Our starting design was a nanobody set against an ATPase from Cyanophyceae, possibly just one domain of that protein.

Target sequence: MNTTSAHGPTSHQPRHDGMESGHHSDPYLERRKPPEPSTCPDCQASFHQGRWSWETPPAGASSHRCPACERIRDGMPAGELTLSGAFLAAHADEVMRLVNNTDDRVRMEHPLERLIDTSGDPATGPVLLRFTGIHATHGLGKALVKAFGGSLEAPYPEPGAPMRAHWQRD

Starting nanobody: DVQLQESGGGLVQAGGSLRLSCAASGSTSSLFPMGWWRQAPGKEREFVARIIGGSSTSLADSVKGRFTISIDSAENTLALQMNRLKPEDTAVYYCFAYYNTAYWGQGTQVTVSS

Structure prediction before any mutation:
């Protein structure tokens, strides 16, 4: 099952909520389905009933790396979110607490949507966050706007490229 | 560059209790998921318990009702409370944590005598 991001037609729509409309195909999710049941040898997520989850691993599960761990192994994030602005430097602990709490909640509900790493010093900014999923990337940007204001820029990614979003709050 | 160190293993009589601890050093706040696996001699390593997000837990059927997994207030320390221990619980218990890759402790021996 393949869905194309809006990389064929023109995409001139103005921004509304920080993310352009369109669909972006994810080659890591479009690979062949794992055997059922499977367990990811890295993160220990289970593939059962057509989905990855954190439920108890099934007996006799095959070993099959999940798409999120494959992205991490290959150094191929699905999304990147840059945080910047004077507010970030002044409220670094509060901002990063929201980042981490959001990742905890999202990862629990959506096992393939994960914050990979954080680089940069939030006390001096900017900070770069990398993710295994575009929904985690955009969702965190929206959560930052909701909690702290500022603006989110999330242009539609080129096919095969990660989403590159930017949250700015001065 | 996470390192995991288990403690709390030892020899205990059947029916007794032990509390294992796993301390993480060099970690970030995003060690997720964390858990315990065990390995008896001549057997493959098997799942015991896992905790996700500090509160969402799952346990192997063989230990449900007897073992409890938790993260203490430090959030870098994982615990396994083991009650009503049986000889078949004898194994090396390994702490597991995930942050971009899997991290395993060196293991702590639990021996349950009849």
């Amino acid at each position: 099952m393949n869905t194309t991001s809006a990389h064929g037609p023109t995409s001139h729509q103005p921004r509304h909520d920080g993310m352009e409309s369109g669909h972006h195909s994810d080659p890591y999710l479009e690979r062949r389905k794992p055997p059922e049941p499977s367990t990811c040898p890295d993160c220990q997520a289970s593939f059962h009933q057509g989905r990855w989850s954190w439920e108890t691993p099934p007996a006799g599960a095959s070993s099959h790396r999940c798409p999120a761990c494959e992205r991490i192994r290959d150094g191929m994030p699905a999304g990147e979110l840059t945080l910047s602005g004077a507010f970030l430097a002044a409220h670094a602990d509060e901002v990063m607490r929201l980042v981490n709490n959001t990742d905890d909640r999202v990862r629990m509900e959506h096992p393939l949507e994960r914050l990979i790493d954080t680089s940069g010093d939030p006390a001096t900014g900017p900070v770069l966050l990398r993710f295994t999923g575009i929904h985690a990337t955009h969702g965190l940007g929206k959560a930052l706007v909701k909690a702290f204001g500022g603006s989110l820029e999330a242009p539609y990614p080129e096919p095969g490229a990660p989403m590159r979003a930017h949250w700015q709050r001065d | 560059d996470v390192q995991l160190q288990e403690s709390g293993g030892g020899l205990v009589q059947a029916g007794g209790s032990l509390r294992l601890s796993c301390a993480a050093s060099g970690s970030t706040s995003s060690l997720f998921p964390m858990g315990w696996w065990r390995q008896a001699p001549g057997k493959e390593r098997e799942f015991v318990a896992r905790i996700i997000g500090g509160s969402s837990t799952s346990l192997a059927d063989s230990v449900k009702g007897r073992f409890t997994i938790s993260i203490d207030s430090a959030e870098n320390t994982l615990a396994l409370q083991m009650n009503r221990l049986k000889p078949e619980d004898t194994a090396v218990y390994y702490c597991f944590a995930y942050y971009n890759t899997a991290y395993w402790g060196q293991g702590t021996q639990v021996t349950v005598s009849s």

Residues are numbered sequentially along each chain, not by an antibody convention. The structures were models, and every verdict on binding came from computation rather than measurement.

Let's look at how the nanobody sat. From CDR2, R50 hydrogen-bonded to the backbone of target Q44, W54 and E55 and lay against P57, while I52 touched target W54 and M108. In CDR1, F32 met the target's helical D104 and R107, and P33 met its W54. Framework residues W37 and F47 covered target Q44 and T56/P57, respectively. From CDR3, F96, Y98 and A102 gathered around target D42, C43, Q44 and C69, and N100 hydrogen-bonded to the backbone of target I116.

Each step made substitutions in the working design, meaning the best nanobody so far, and was compared with it.

## Step 1: S58Q

We began in CDR2 with S58Q, replacing a serine that only grazed target T56. The variant ranked better and became the working design. Glutamine hydrogen-bonded to the backbone of target W54, probably because its longer arm brought a polar group within reach. Elsewhere, binder S56 met target M108, while F32 loosened and N100 lost its backbone bond.

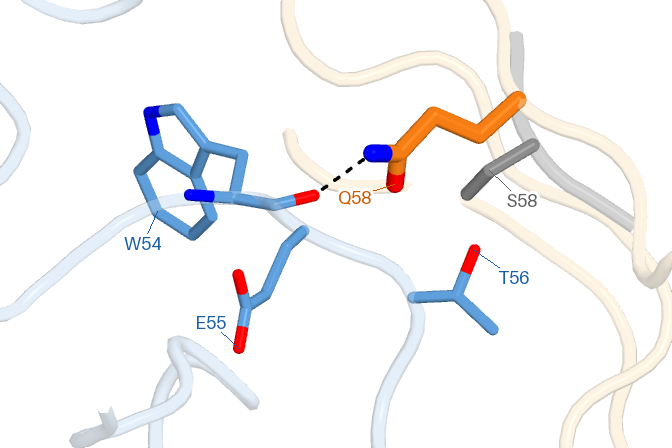
S58Q near target W54, E55 and T56, with the old side chain gray, the new one orange and target residues blue. These views use one predicted model apiece and draw its polar contacts as dashes; the text follows the consensus of the predictions, so the two can differ.

## Step 2: R50H

R50H replaced the arginine bonded to the backbone of target Q44, W54 and E55. It scored far below the working design. Histidine kept only the bond to W54, and binder Q58 lost its own. A compact ring apparently could not span the backbone groups that arginine reached.

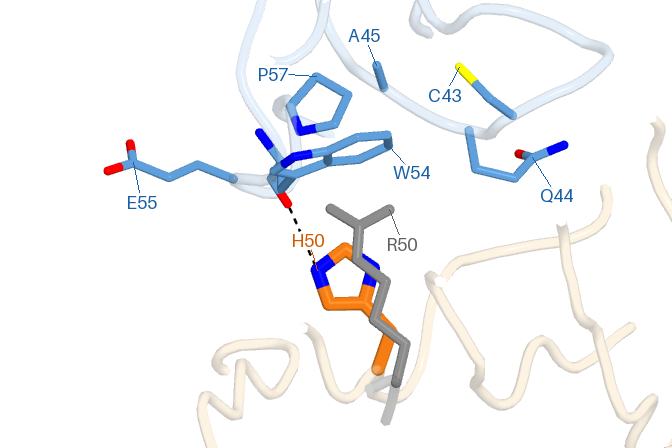
R50H with target Q44, W54, E55 and P57.

## Step 3: R50N

R50N put asparagine in place of that same backbone-binding arginine. This was predicted to destabilize the complex greatly. Asparagine made no lasting contact with the target, and the nanobody shifted. An amide can donate hydrogen bonds, but this one was probably too short to deliver them.

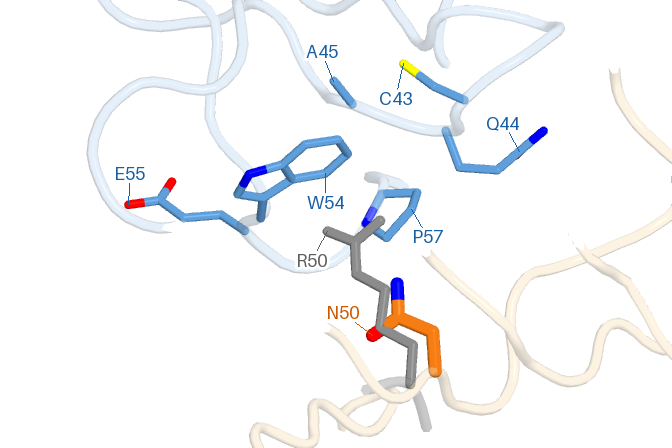
R50N with target Q44, W54, E55 and P57.

## Step 4: F32L+R50K

F32L+R50K changed both a phenylalanine that skimmed target R107 and the arginine along the target's backbone. The pair ranked worse. In a shifted pose, leucine had no stable contact, while lysine bonded to target T56 and the W54 backbone, missing Q44 and E55. Positive charge alone did not seem to reproduce arginine's network, though this step could not separate the two substitutions.

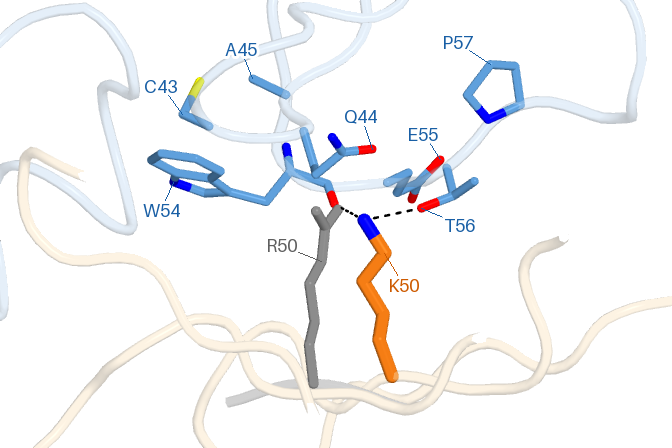
R50K with target Q44, W54, E55 and T56.

## Step 5: Q58Y

With Q58Y, the glutamine bonded to the backbone of target W54 became an aromatic residue. The result scored below the working design. Tyrosine rested against target W54 and E55 without that bond, and binder R50 lost hold of E55 and P57. The ring's added contact probably did not repay those losses.

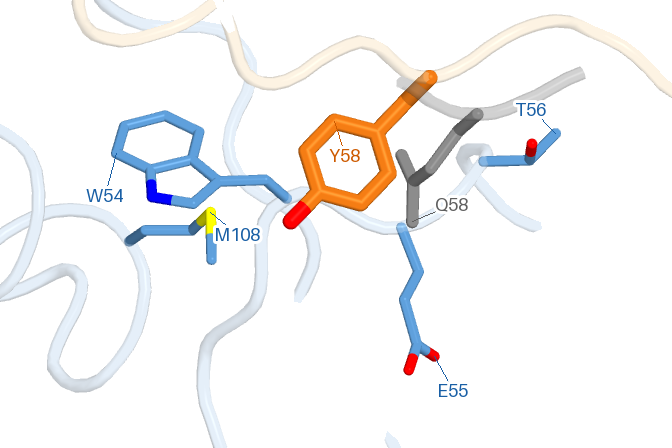
Q58Y with target W54, E55 and T56.

## Step 6: F32L

Next came F32L alone, at the phenylalanine just brushing target R107. It was predicted to destabilize the complex. Leucine brushed R107 much as before, so the contacts offered no explanation. It did suggest that we could not blame lysine alone for step 4.

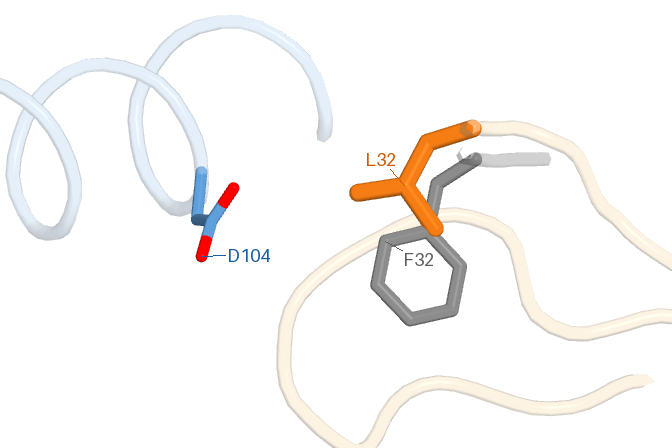
F32L near target D104.

## Step 7: Y99R

Y99R altered a CDR3 tyrosine that had no consistent contact with the target. It ranked far better and was carried forward.

The new arginine sat near target R107, a like charge, which hardly explained the gain. But its neighbors changed: Y98 gained a hydrogen bond to target R114, and N100 recovered its bond to the I116 backbone, although I52 and F96 lost some contact. Perhaps the loop settled more favorably, or the nearby acidic residues of the target's helix suited a positive charge.

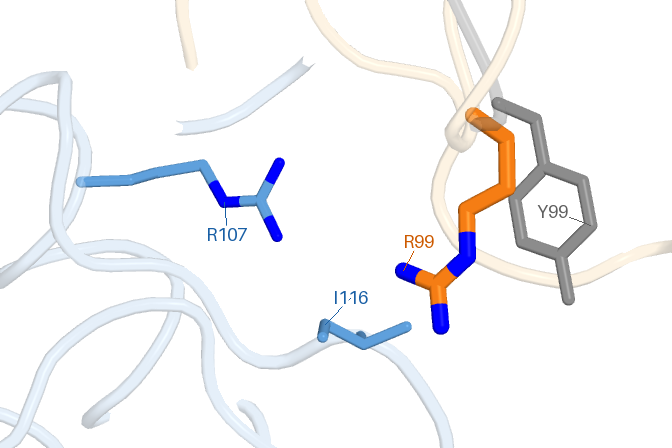
Y99R with target R107 and I116.

## Step 8: F32Y+G53M

F32Y+G53M enlarged two residues that touched the target only lightly, F32 at R107 and G53 at M108. Together they scored below the working design. The backbone of Y32 bonded to target R107, and methionine lay against D104 and M108. However, binder S56, N100 and A102 lost contacts with target M108, I72 and D42, respectively. The extra bulk may have unsettled the fit, though neither substitution could be singled out.

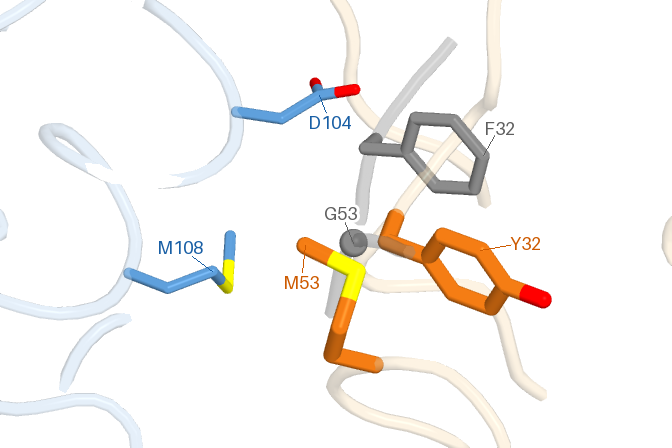
F32Y+G53M with target D104 and M108.

## Step 9: Y98H

Y98H replaced the tyrosine that covered target D42, C43 and C69 and hydrogen-bonded to R114. The variant ranked far worse. Histidine retained D42 and C43 but lost C69 and R114. Its smaller, more polar ring was probably a poor cover for the cysteines.

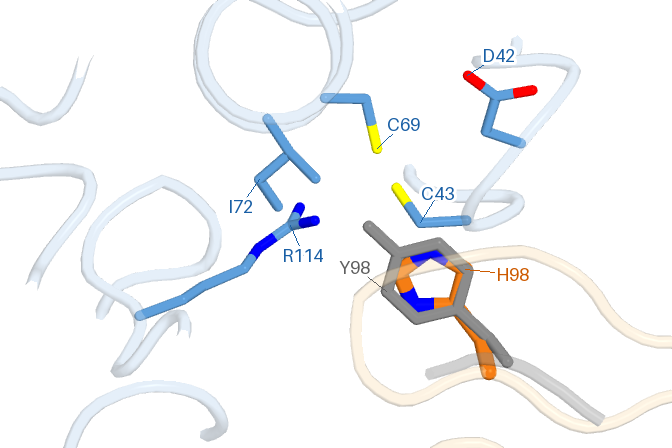
Y98H with target D42, C43, C69 and R114.

## Step 10: R50T+G54P

R50T+G54P exchanged the backbone-binding arginine and a CDR2 glycine with no regular target contact. The prediction was a strongly destabilized complex. Proline reached target M108, but threonine held nothing steadily, and binder Q58 lost its backbone bond. Given the earlier steps, losing arginine was a likely cause, although proline could also have strained the loop.

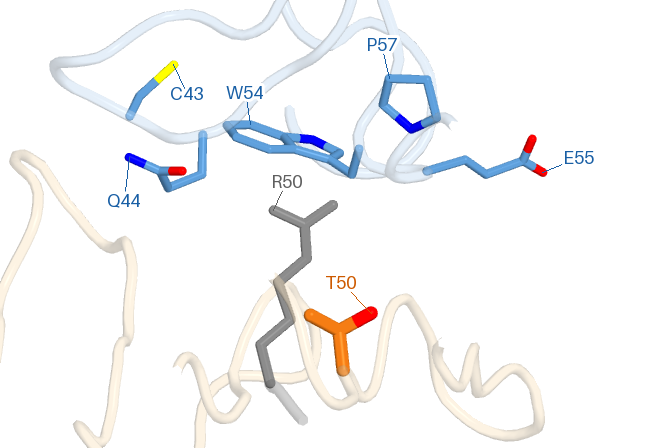
R50T with target Q44, W54, E55 and P57.

## Step 11: Q58L

Q58L swapped the glutamine bonded to target W54's backbone for a nonpolar residue of similar size. It scored far below the working design. The nanobody could not be placed reliably, so we had no new contacts to trust. Leucine's side chain cannot hydrogen-bond, which fitted the idea that this site needed a well-placed polar group.

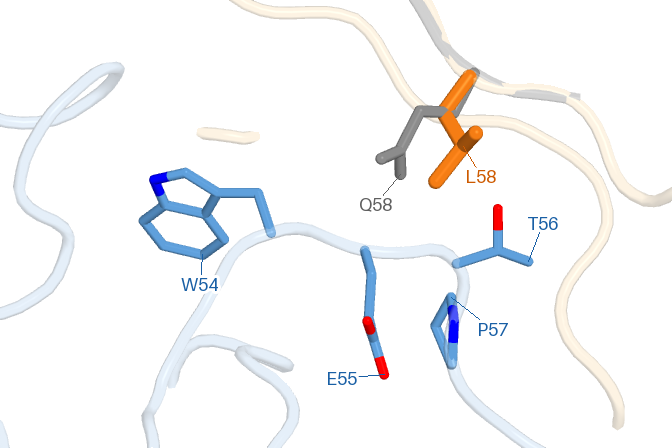
Q58L laid onto the earlier design's pose, with target W54, E55 and T56.

## Step 12: P33I+N100T

P33I+N100T changed the proline against target W54 and the asparagine that touched target I72 and bonded to the I116 backbone. The pair was predicted to stabilize the complex and became the working design.

Isoleucine stayed against W54, and threonine leaned on I116 without the hydrogen bond. Binder R99 now formed a salt bridge with target D104 and used its backbone to bond to R107, while I52 regained target M108 as S56 lost it. That closer engagement of the helix may explain the gain, but we could not assign it to either substitution.

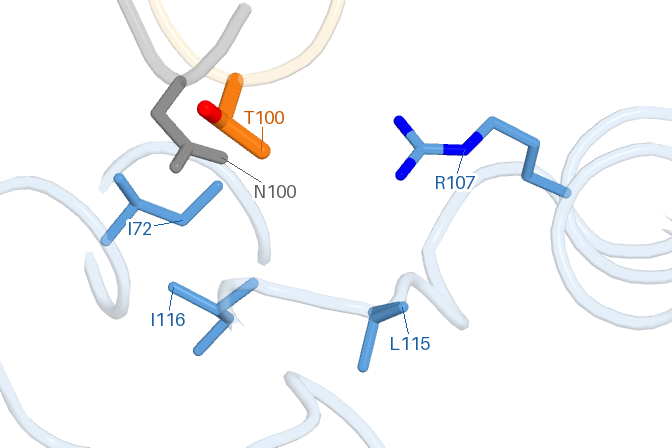
N100T with target I72, R107 and I116.

## Step 13: Y98F

Y98F removed the hydroxyl from the tyrosine that lay over target D42, C43 and C69 and bonded to R114. The ranking was essentially unchanged, and we kept tyrosine. Phenylalanine preserved the packing without the R114 bond. Set beside the histidine result, this suggested that ring coverage mattered more than the hydrogen bond.

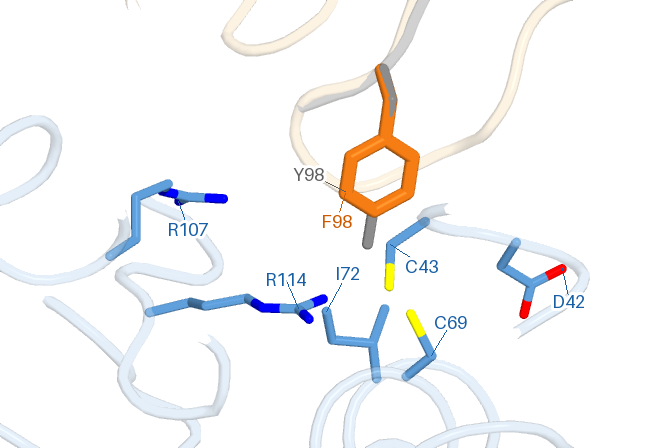
Y98F with target D42, C43, C69 and R114.

## Step 14: I52P

I52P replaced the CDR2 isoleucine nestled against target W54 and M108. This ranked far worse. Proline lost W54 and only skimmed M108. It probably left that hydrophobic patch underfilled, and its constrained backbone may have distorted CDR2.

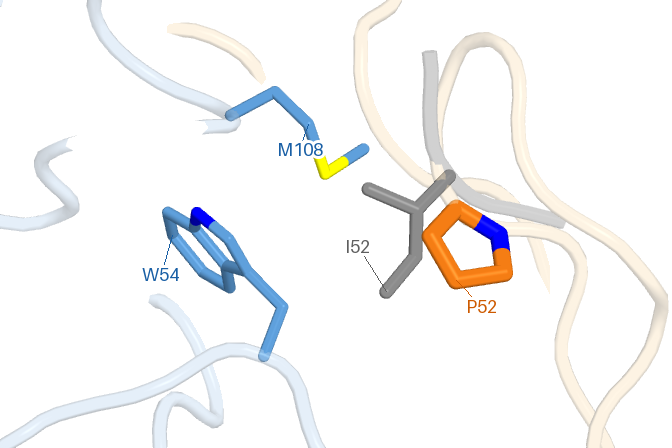
I52P with target W54 and M108.

## Step 15: S56N

S56N changed a CDR2 serine by now in only faint contact with target M108. It scored about level with the working design and was not adopted. Asparagine's contact was just as faint, so this peripheral position seemed to accept either small polar residue.

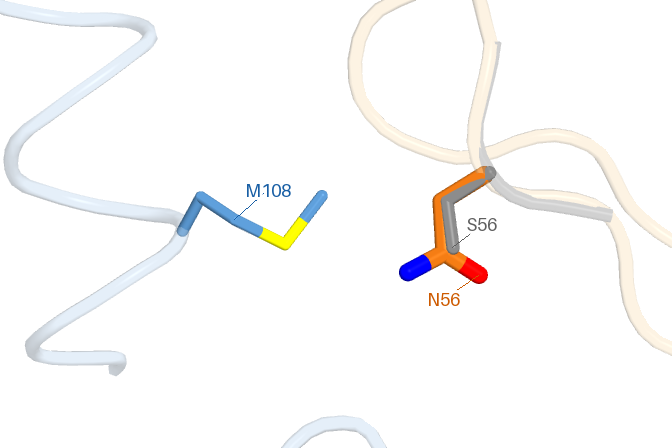
S56N near target M108.

## Step 16: T100I

T100I put isoleucine in place of the threonine resting on target I116. Predicted stability stayed about the same, and threonine remained. Isoleucine touched target I72 as well as I116, but the extra hydrophobic contact brought no clear benefit, for reasons the contacts did not reveal.

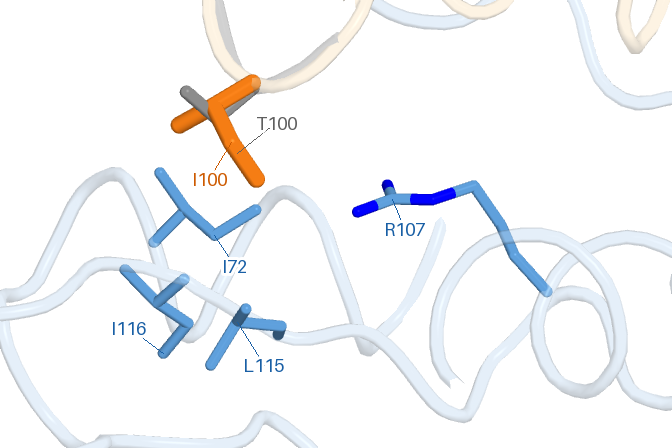
T100I with target I72 and I116.

## What the target wanted

The best design overall came from step 12 and carried P33I+S58Q+Y99R+N100T. It ranked far better than the start, and its interface was predicted with confidence.

Final nanobody: DVQLQESGGGLVQAGGSLRLSCAASGSTSSLFIMGWWRQAPGKEREFVARIIGGSSTQLADSVKGRFTISIDSAENTLALQMNRLKPEDTAVYYCFAYRTTAYWGQGTQVTVSS

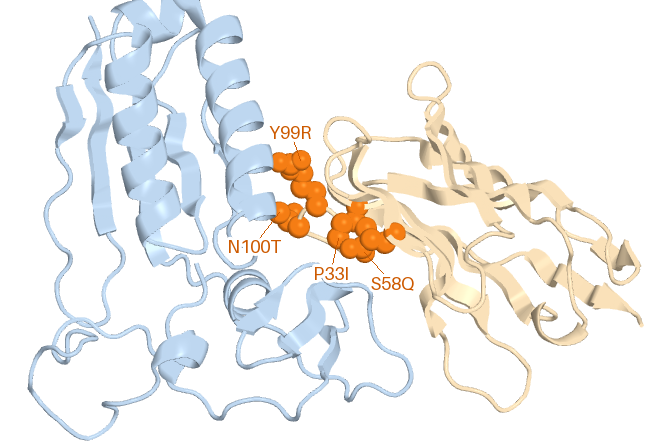
The final complex, with the target pale blue, the binder pale orange and side chains that differ from the start as orange spheres.

So what did the predictions favor? First, long polar side chains reaching the target's backbone: arginine at binder position 50 for Q44, W54 and E55, and glutamine at 58 for W54. Second, nonpolar cover, with isoleucine at 52 against target W54 and M108, and tyrosine or phenylalanine at 98 over target D42, C43 and C69. Third, arginine at 99, which in the final model formed salt bridges with target D103 and D104 despite lying against R107.

Around that core, the models favored keeping F32, which ended up against target W54, R107 and M108. Isoleucine at 33 helped, if at all, as part of a pair. Position 100 accepted threonine or isoleucine, and 56 serine or asparagine. Binder W37, F47, F96 and A102 also lined the interface but were never varied.

The predictions argued against replacing R50, placing leucine or tyrosine at 58, and using proline at 52, histidine at 98, leucine at 32, or the bulkier F32Y+G53M pair. Extra contact alone was no guarantee: the favored designs kept the hydrogen bonds to the backbone around target W54 while covering the nonpolar surfaces nearby.